# Editing a nanobody against a helix-turn-helix regulator

The target is a helix-turn-helix transcriptional regulator from Oceanospirillales, possibly just one domain of it.

Target sequence: MQFSVFIQKHGDDEVAAMLGVKKRTVSSWRRMERAPTPEQAYNIIEKTQQVVDWQGIYQPYVTYRKRQKSKKQSMLTQHNTQQTTNKH

Starting nanobody, numbered sequentially along the chain: QVQLVEYGGGSVQAGGYLRLSCVASGSIRSIKMMGWYRQAPGKERELVASIMSFSHKYYADSVKGRFTISRDNAKNTVYLQMNSLKPEDTAVYYCAAVAFGDGISLYWGQGTQVTVSS

Predicted structure:
């Protein structure tokens, strides 16, 4: 499960109490303003019993930042990106 | 850019053991966490074990006491020692890494099959 979805379902106060962090920290994670540190990620995985794992914590930030970078590059410069080879 | 390659999968009888290794290459300095996911047929992928440092590790409840994760920094390799294997451990095992460079990146290996016969 994505961490932002988990926070939305339980609410900031419940998640803050569960994880032993301040409510404003939880809201910053929910809004993707800040990503959890590695140490915070281990606590999230443990306290949620792996309902939220690494992929659920970090993949949304990877996807969001990639989309924002792509939008800005597309808007500001129209350049032919050299065809990239297979990524896998 | 990071590449992850798994080794050591195979078939064993229940009660047996296997050791998986995952070799990381490329821009490896930013990797903060490495670990193993597994996916059994018809099931969702689950985090099995992860390591951030020698003393900071995570294990799923289903493998605690049977599996051990370790890291060799000189070889950029993470190991999963799997003891007392059960048919329920049958899955494709994926190496995974999280890197914290200019941004956050997730990397995945291609997977290695582990089959445990009863």
């Amino acid at each position: 499960m994505q961490f932002s979805v988990f926070i939305q379902k339980h609410g900031d106060d419940e998640v803050a109490a569960m994880l032993g962090v301040k409510k404003r920290t939880v809201s910053s994670w929910r809004r993707m303003e800040r990503a959890p540190t590695p140490e915070q990620a281990y606590n999230i995985i443990e306290k949620t019993q792996q309902v939220v794992d690494w992929q659920g914590i970090y993949q949304p930030y990877v996807t969001y930042r990639k989309r924002q970078k792509s939008k800005k590059q597309s808007m500001l410069t129209q350049h032919n990106t050299q065809q990239t080879t297979n990524k896998h | 850019q990071v590449q992850l390659v798994e080794y050591g999968g195979g078939s064993v009888q229940a009660g047996g053991y296997l050791r998986l290794s995952c070799v990381a290459s490329g821009s490896i300095r930013s990797i903060k966490m490495m670990g193993w996911y597994r996916q059994a047929p018809g099931k969702e992928r689950e985090l099995v074990a992860s390591i951030m440092s020698f003393s900071h590790k995570y294990y799923a409840d289903s493998v605690k006491g049977r599996f051990t994760i370790s890291r060799d920094n000189a070889k950029n390799t993470v190991y999963l020692q799997m003891n007392s294997l059960k048919p329920e451990d049958t899955a494709v095992y994926y190496c995974a890494a999280v890197a914290f460079g200019d941004g956050i990146s997730l990397y995945w290996g291609q997977g290695t099959q582990v089959t445990v016969s009863s």

Every structure and binding outcome here is computed, and none has been measured.

## D102E

The binder's D102, in CDR3, only grazes the target's R65. Is the D102E variant predicted to gain or lose affinity compared with the starting design?

Neither; predicted affinity is conserved, and the starting design stays. E102 keeps the negative charge and reaches farther, yet makes no lasting contact with the target.

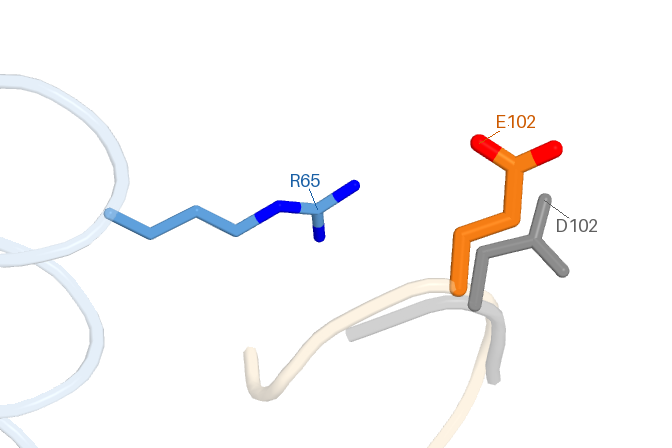
D102E beside the target's R65, with the old side chain gray, the new one orange and target residues blue. The close-ups each come from a single predicted structure, whose polar contacts are dashed; some don't hold up in repeat predictions, and the text doesn't count them.

## I51M and H56V

In CDR2, the backbone of I51 hydrogen-bonds to the target's Y42, while H56 rests against the target's E39 and Y42. Could I51M with H56V weaken the predicted interaction?

Unlikely; it should stay similar, and neither edit is kept. M51 retains the hydrogen bond, which needs no particular side chain. V56 touches only Y42, so the contact with E39 seems dispensable.

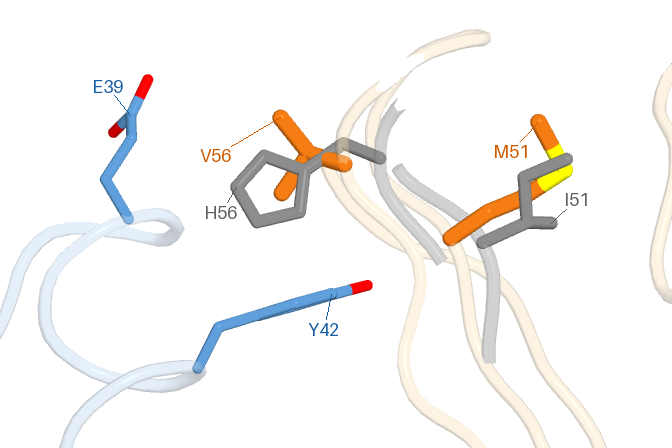
H56V and I51M with the target's E39 and Y42.

## D102Q

D102Q removes the charge from the CDR3 residue that brushes the target's R65. Is the binder expected to attach better than before?

No, about as before in the model, so D102 stays. Q102 finds no steady partner. With acidic and neutral side chains faring alike, this position probably contributes little.

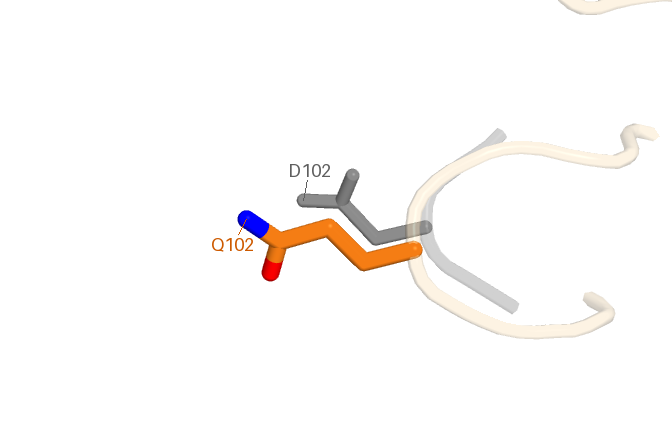
D102Q, with no target residue near enough to be drawn.

## V98H

V98 in CDR3 lies against the target's W54 and Y58. Does V98H gain or lose predicted affinity relative to the best design so far?

It loses predicted affinity and is dropped. H98 still touches both rings, but the binder's M33 and I51 lose their contacts with the target's Y42, and its Y37 stops packing against the target's D53. A larger, more polar side chain here probably nudges the surrounding interface out of place.

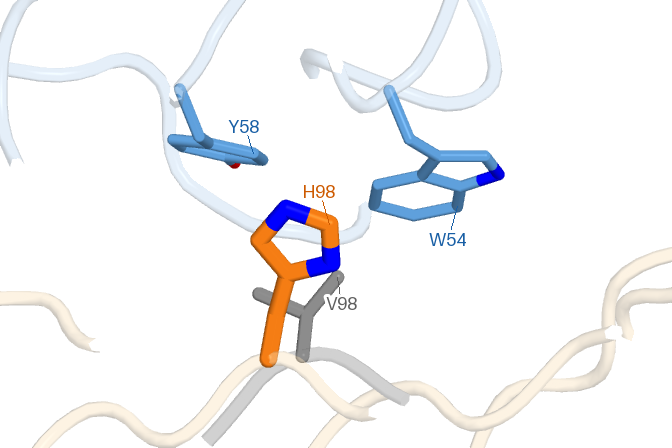
V98H with the target's W54 and Y58.

## L106Y

L106 in CDR3 sits against the target's Y58 and Q59. Could L106Y weaken the modelled interaction?

Yes, it likely weakens it, so leucine stays. Y106 meets the target's W54 and Q55 instead, and the binder's I104 picks up the target's V62. These gains apparently do not replace leucine's fit along the helix bearing Y58 and Q59.

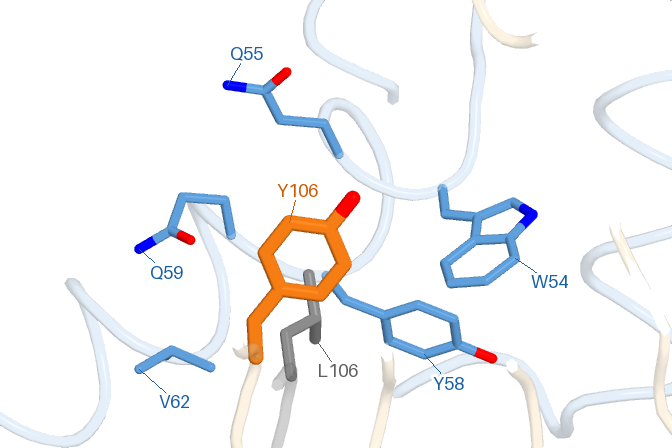
L106Y with the target's W54, Q55, Y58, Q59 and V62.

## M52K and S105M

M52 in CDR2 touches the target's P38, E39 and Y42, and its backbone hydrogen-bonds to Y42. S105 in CDR3 just skims the target's V62. After M52K and S105M, is attachment predicted to improve?

No, it is predicted to be about as before, and both edits are set aside. K52 keeps methionine's contacts and adds a salt bridge with E39, while M105 still only skims V62. The bridge may earn little because pairing charges means giving up some of their water.

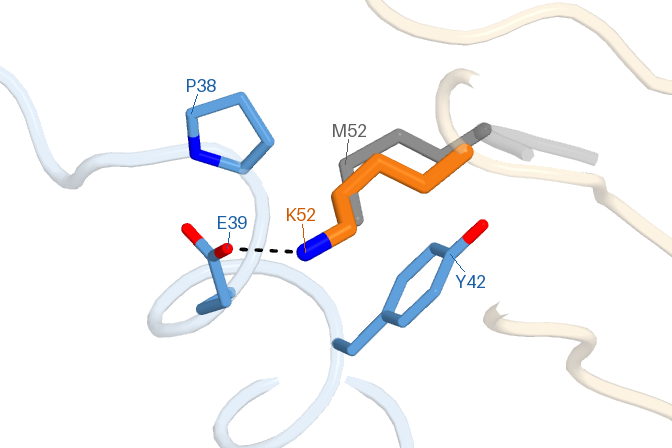
M52K with the target's P38, E39 and Y42.

## M33R and F100W

M33 in CDR1 nestles among the target's P38, Y42, W54 and Y58, and F100 in CDR3 shares P38 and Y58. Do M33R and F100W together gain or lose predicted affinity?

They lose a great deal in the prediction and are discarded. The model cannot place this variant on the target with confidence, so its contacts are unknown. Burying a charge among nonpolar rings could be costly, as could tryptophan's extra bulk, but the two effects cannot be separated.

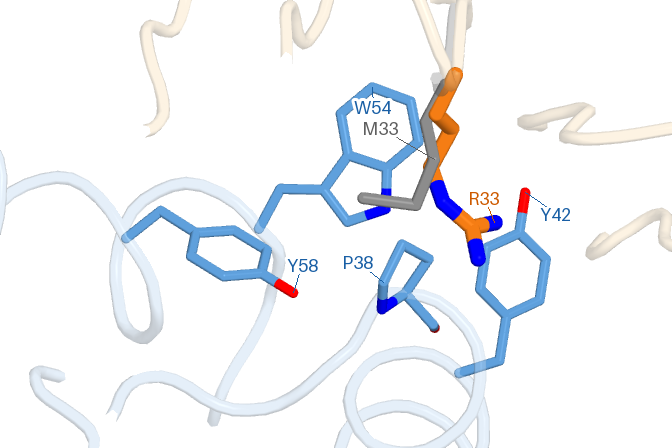
M33R laid onto the earlier design's pose, with the target's P38, Y42, W54 and Y58.

## M52F

M52F puts an aromatic ring in CDR2 where methionine touches the target's P38, E39 and Y42 and bonds to Y42 through its backbone. Could this weaken the predicted interaction?

Unlikely; it should strengthen it, and this variant becomes the best design so far. F52 touches only P38. The binder's M33 and I51 also lose the target's Y42, and its L47 loses the target's W54. Aromatic rings often stack well on proline, which may help, but the contacts do not really explain the gain.

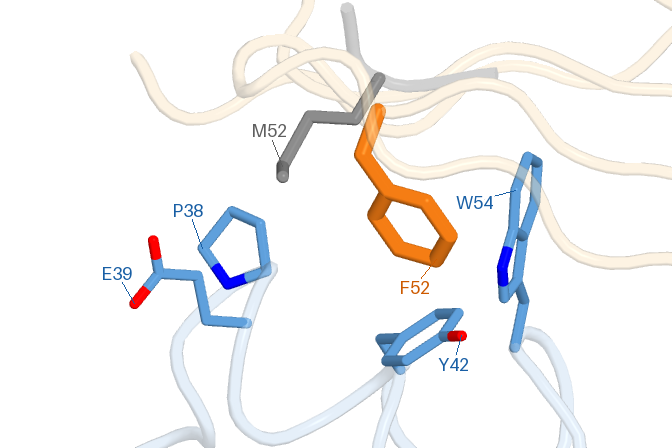
M52F with the target's P38, E39, Y42 and W54.

## D102E and L106S

In the design carrying F52, the binder's D102 has no steady partner, and its L106 lies along the target's Q55, Y58 and Q59. Is the binder expected to attach better after D102E and L106S?

No, it is expected to attach less well, and neither edit is kept. The backbone of E102 hydrogen-bonds to the target's R65, but S106 only brushes the target's Q59 and V62. The binder's Y37 also loses its hydrogen bond to the target's D53. Since D102E alone made little difference earlier, the loss of leucine's nonpolar surface is the likelier cause.

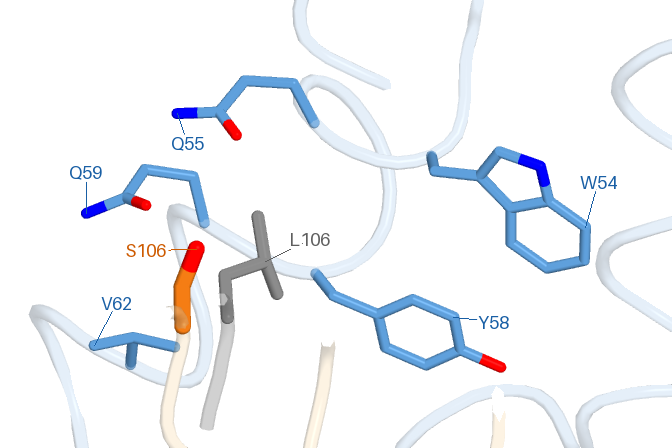
L106S with the target's W54, Q55, Y58, Q59 and V62.

## M33I

M33 in CDR1 now contacts the target's P38, W54 and Y58. Does M33I gain or lose predicted affinity against the best design so far?

It gains greatly in predicted affinity and is carried forward with F52. I33 touches the same three residues, but the interface shifts around it. The binder's Y37, L47 and F54 gain packing on the target's Q55, W54 and Y42 respectively, while a few contacts lapse, including that of L47 with the target's I45. Isoleucine is shorter and less flexible than methionine, and may fill this nonpolar site more snugly.

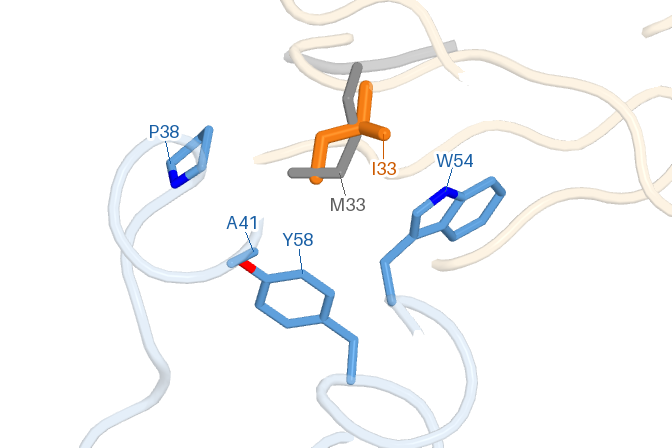
M33I with the target's P38, A41, W54 and Y58.

## G35V

G35, at the end of CDR1, makes only glancing contact with the target's W54. Could G35V weaken the modelled interaction?

Yes, it likely weakens it severely, so glycine stays. V35 does press against W54, but the binder's I33 loses the target's Y58, and its Y37 stops packing on the target's W54 and Q55. Glycine probably leaves room for the tryptophan, and filling that room pushes other partners away.

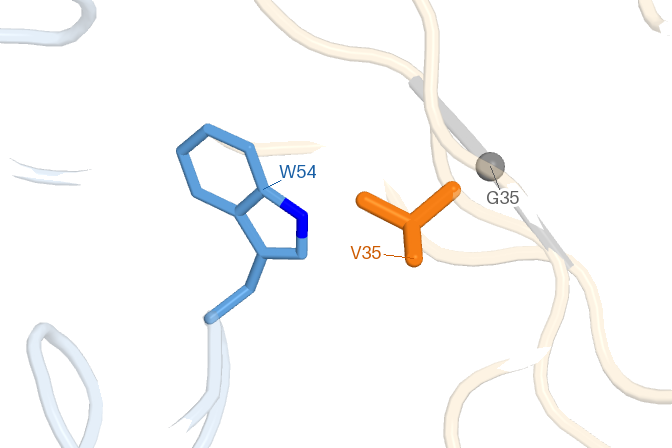
G35V with the target's W54.

## I33F and Y58N

I33 in CDR1 contacts the target's P38, W54 and Y58. The binder's own Y58, in CDR2, lies against the target's I45 and Q50 and hydrogen-bonds to Q50. After I33F and Y58N, is attachment predicted to improve?

No, it is predicted to be far poorer, and the pair is dropped. F33 reaches the target's A41 and Y42 but loses its Y58. N58 touches the target's Y42 and I45 and gives up Q50. The binder's F54 also leaves the target's P38 and E39. Crowding at position 33, lost nonpolar surface at 58, or both could be responsible.

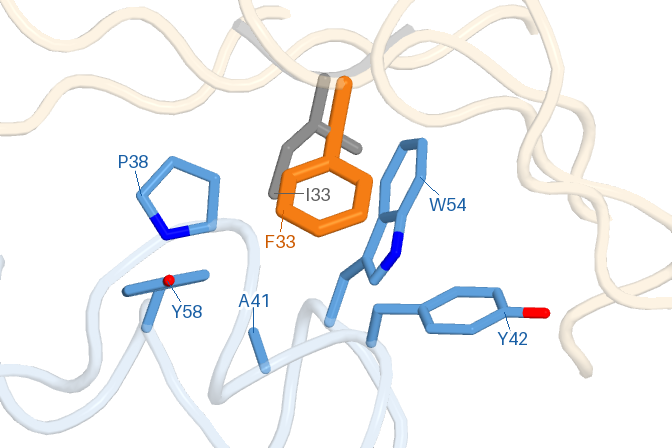
I33F with the target's P38, A41, Y42, W54 and Y58.

## Y58Q and A97P

The binder's Y58 covers the target's I45 and hydrogen-bonds to its Q50, while A97 in CDR3 hardly meets the target's W54. Do Y58Q and A97P gain or lose predicted affinity?

They lose heavily in the prediction and are not kept. No reliable bound arrangement emerges, so any explanation is tentative. Glutamine offers I45 less nonpolar surface, and proline, which restricts the backbone and cannot donate a hydrogen bond, may distort the base of CDR3.

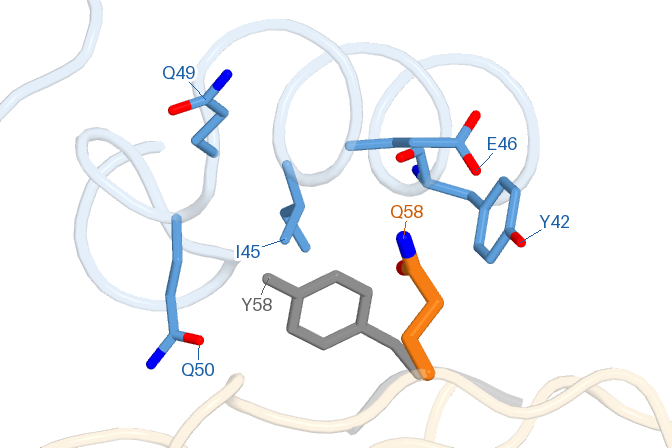
Y58Q laid onto the earlier design's pose, with the target's Y42, I45, E46, Q49 and Q50.

## A96I and F100I

In CDR3, A96 sits against the target's W54, and F100 against its P38 and Y58. Could A96I with F100I weaken the predicted interaction?

Yes, it likely weakens it sharply, and both edits are discarded. I100 keeps both partners, but I96 has no lasting contact despite its size. The binder's I33 loses the target's Y58, and its Y37 stops packing on the target's W54 and Q55. The same losses follow G35V, suggesting crowding near W54, though this variant alone cannot show which edit matters more.

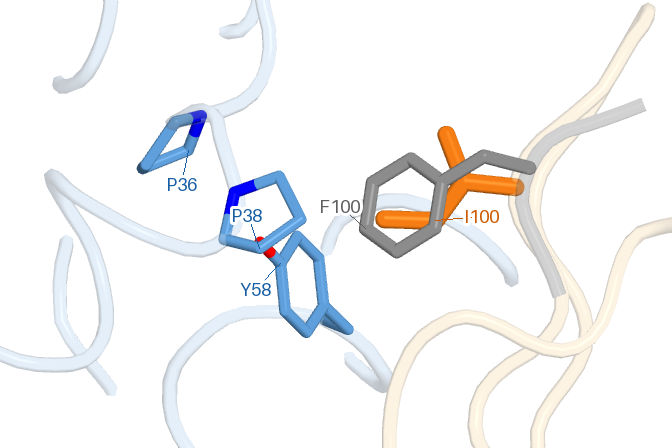
F100I with the target's P36, P38 and Y58.

## F100Y

F100Y adds a hydroxyl to the CDR3 ring that touches the target's P38 and Y58. Is the binder expected to attach better than before?

No, it is expected to attach less well, so phenylalanine stays. Y100 keeps both contacts and hydrogen-bonds to the target's Y58 and to the backbone of its P36. Meanwhile the binder's L106 slips from the target's Y58 to W54. The new bonds may not repay that shift and the cost of taking the hydroxyl out of water.

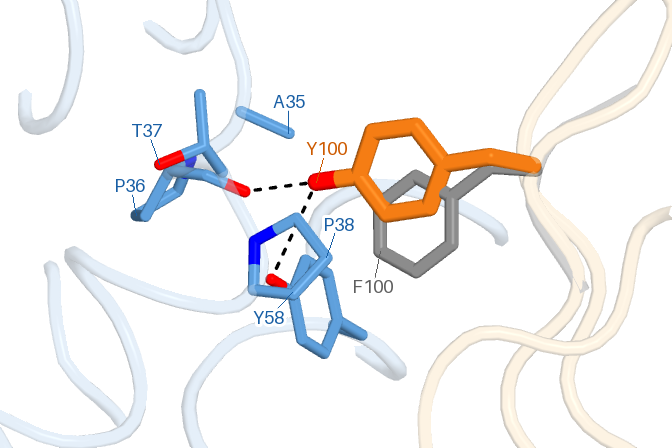
F100Y with the target's A35, P36, T37, P38 and Y58.

## A96V

A96V adds two methyl groups to the CDR3 alanine that rests on the target's W54. Does this variant gain or lose predicted affinity?

It loses much of its predicted affinity and is dropped. V96 makes no steady contact, and the binder's K32, I33 and Y37 lose packing on the target's P38, Y58 and W54 respectively. As with I96, a branched side chain seems too bulky to let the tryptophan settle.

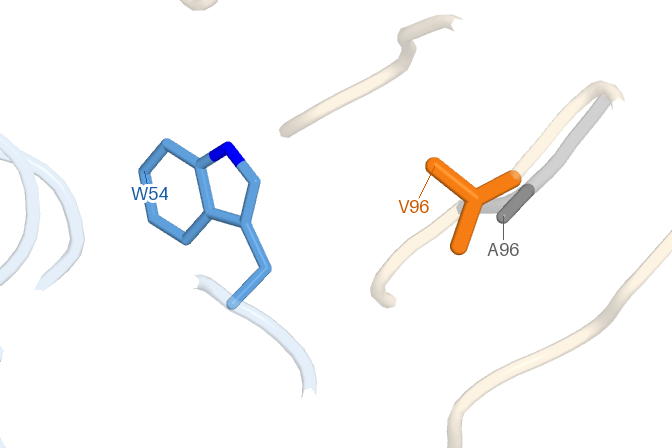
A96V with the target's W54.

## F100I

F100I, this time alone, replaces the CDR3 ring that meets the target's P38 and Y58. Could it weaken the modelled interaction?

Yes, it likely weakens it, and F100 stays. I100 touches both residues, but the binder's I33 loses them, so phenylalanine's flat ring may help hold this cluster together. The drop is smaller than when A96I accompanies it, which suggests that both edits hurt that variant.

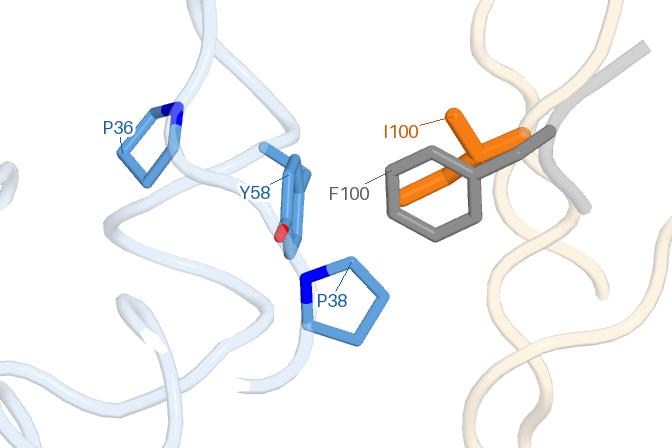
F100I with the target's P36, P38 and Y58.

## Y58I and G103E

The binder's Y58 in CDR2 rests on the target's I45 and Q50, with a hydrogen bond to Q50. G103 in CDR3 has no regular partner. After Y58I and G103E, is attachment predicted to improve?

Yes, the model has it attaching better, and both edits are kept. I58 lies against the target's Y42, I45 and Q50, and E103 forms a salt bridge with the target's R65. Tyrosine's hydrogen bond is gone, and a backbone bond to Q50 passes from the binder's L47 to its Y59. Either the nonpolar packing or the charge pair could account for the gain, as neither edit is tried alone.

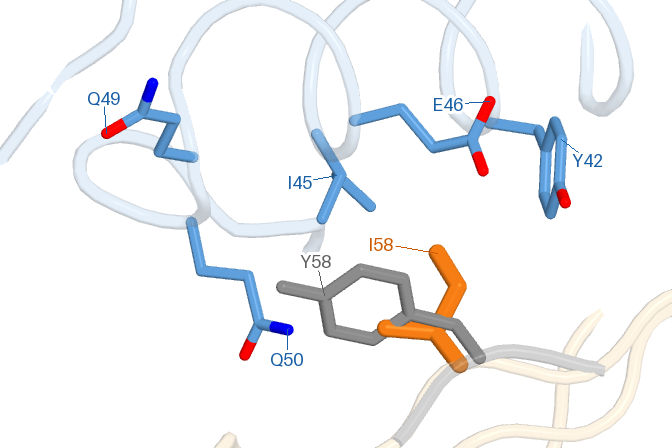
Y58I with the target's Y42, I45, E46, Q49 and Q50.

## The resulting design

The best design overall carries M33I, M52F, Y58I and G103E. It is predicted to bind far better than the starting nanobody, and its interface is modelled with confidence.

Final sequence: QVQLVEYGGGSVQAGGYLRLSCVASGSIRSIKIMGWYRQAPGKERELVASIFSFSHKIYADSVKGRFTISRDNAKNTVYLQMNSLKPEDTAVYYCAAVAFGDEISLYWGQGTQVTVSS

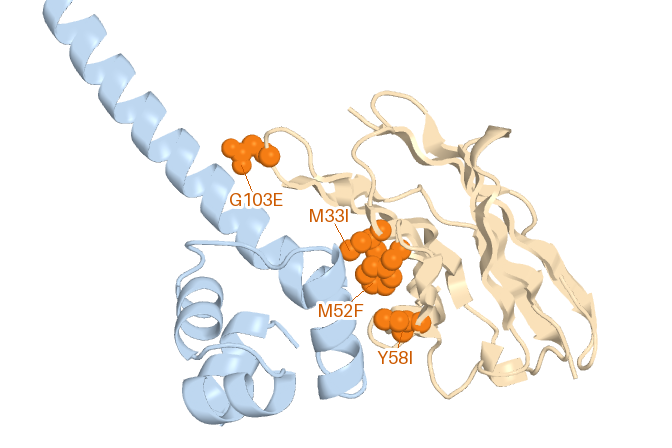
The whole final complex, with the target pale blue, the binder pale orange and the side chains that differ from the start as orange spheres.

## What this target wants from a binder

The predictions favor closely fitted nonpolar side chains against the target's helical patch of P38, W54 and Y58. On the binder, that means isoleucine at 33, valine at 98, phenylalanine at 52 and 100, and leucine at 106. Binder positions G35 and A96 do best left small, apparently to make room for the target's W54.

Around this core, the binder's framework Y37 hydrogen-bonds to the target's D53 and the backbone of Q55. The predictions also favor isoleucine at binder position 58, facing the target's Y42 and I45, together with glutamate at 103, facing its R65, though the evidence supports them only as a pair.

The models argue against valine at binder positions 35 or 96, histidine at 98, tyrosine or isoleucine at 100, and tyrosine or, probably, serine at 106. Arginine or phenylalanine at 33, polar amides at 58, proline at 97 and tryptophan at 100 are suspect, but appear only alongside other edits. An added hydrogen bond or salt bridge does not by itself ensure better predicted binding; against this target, the fit of the nonpolar core appears to matter most.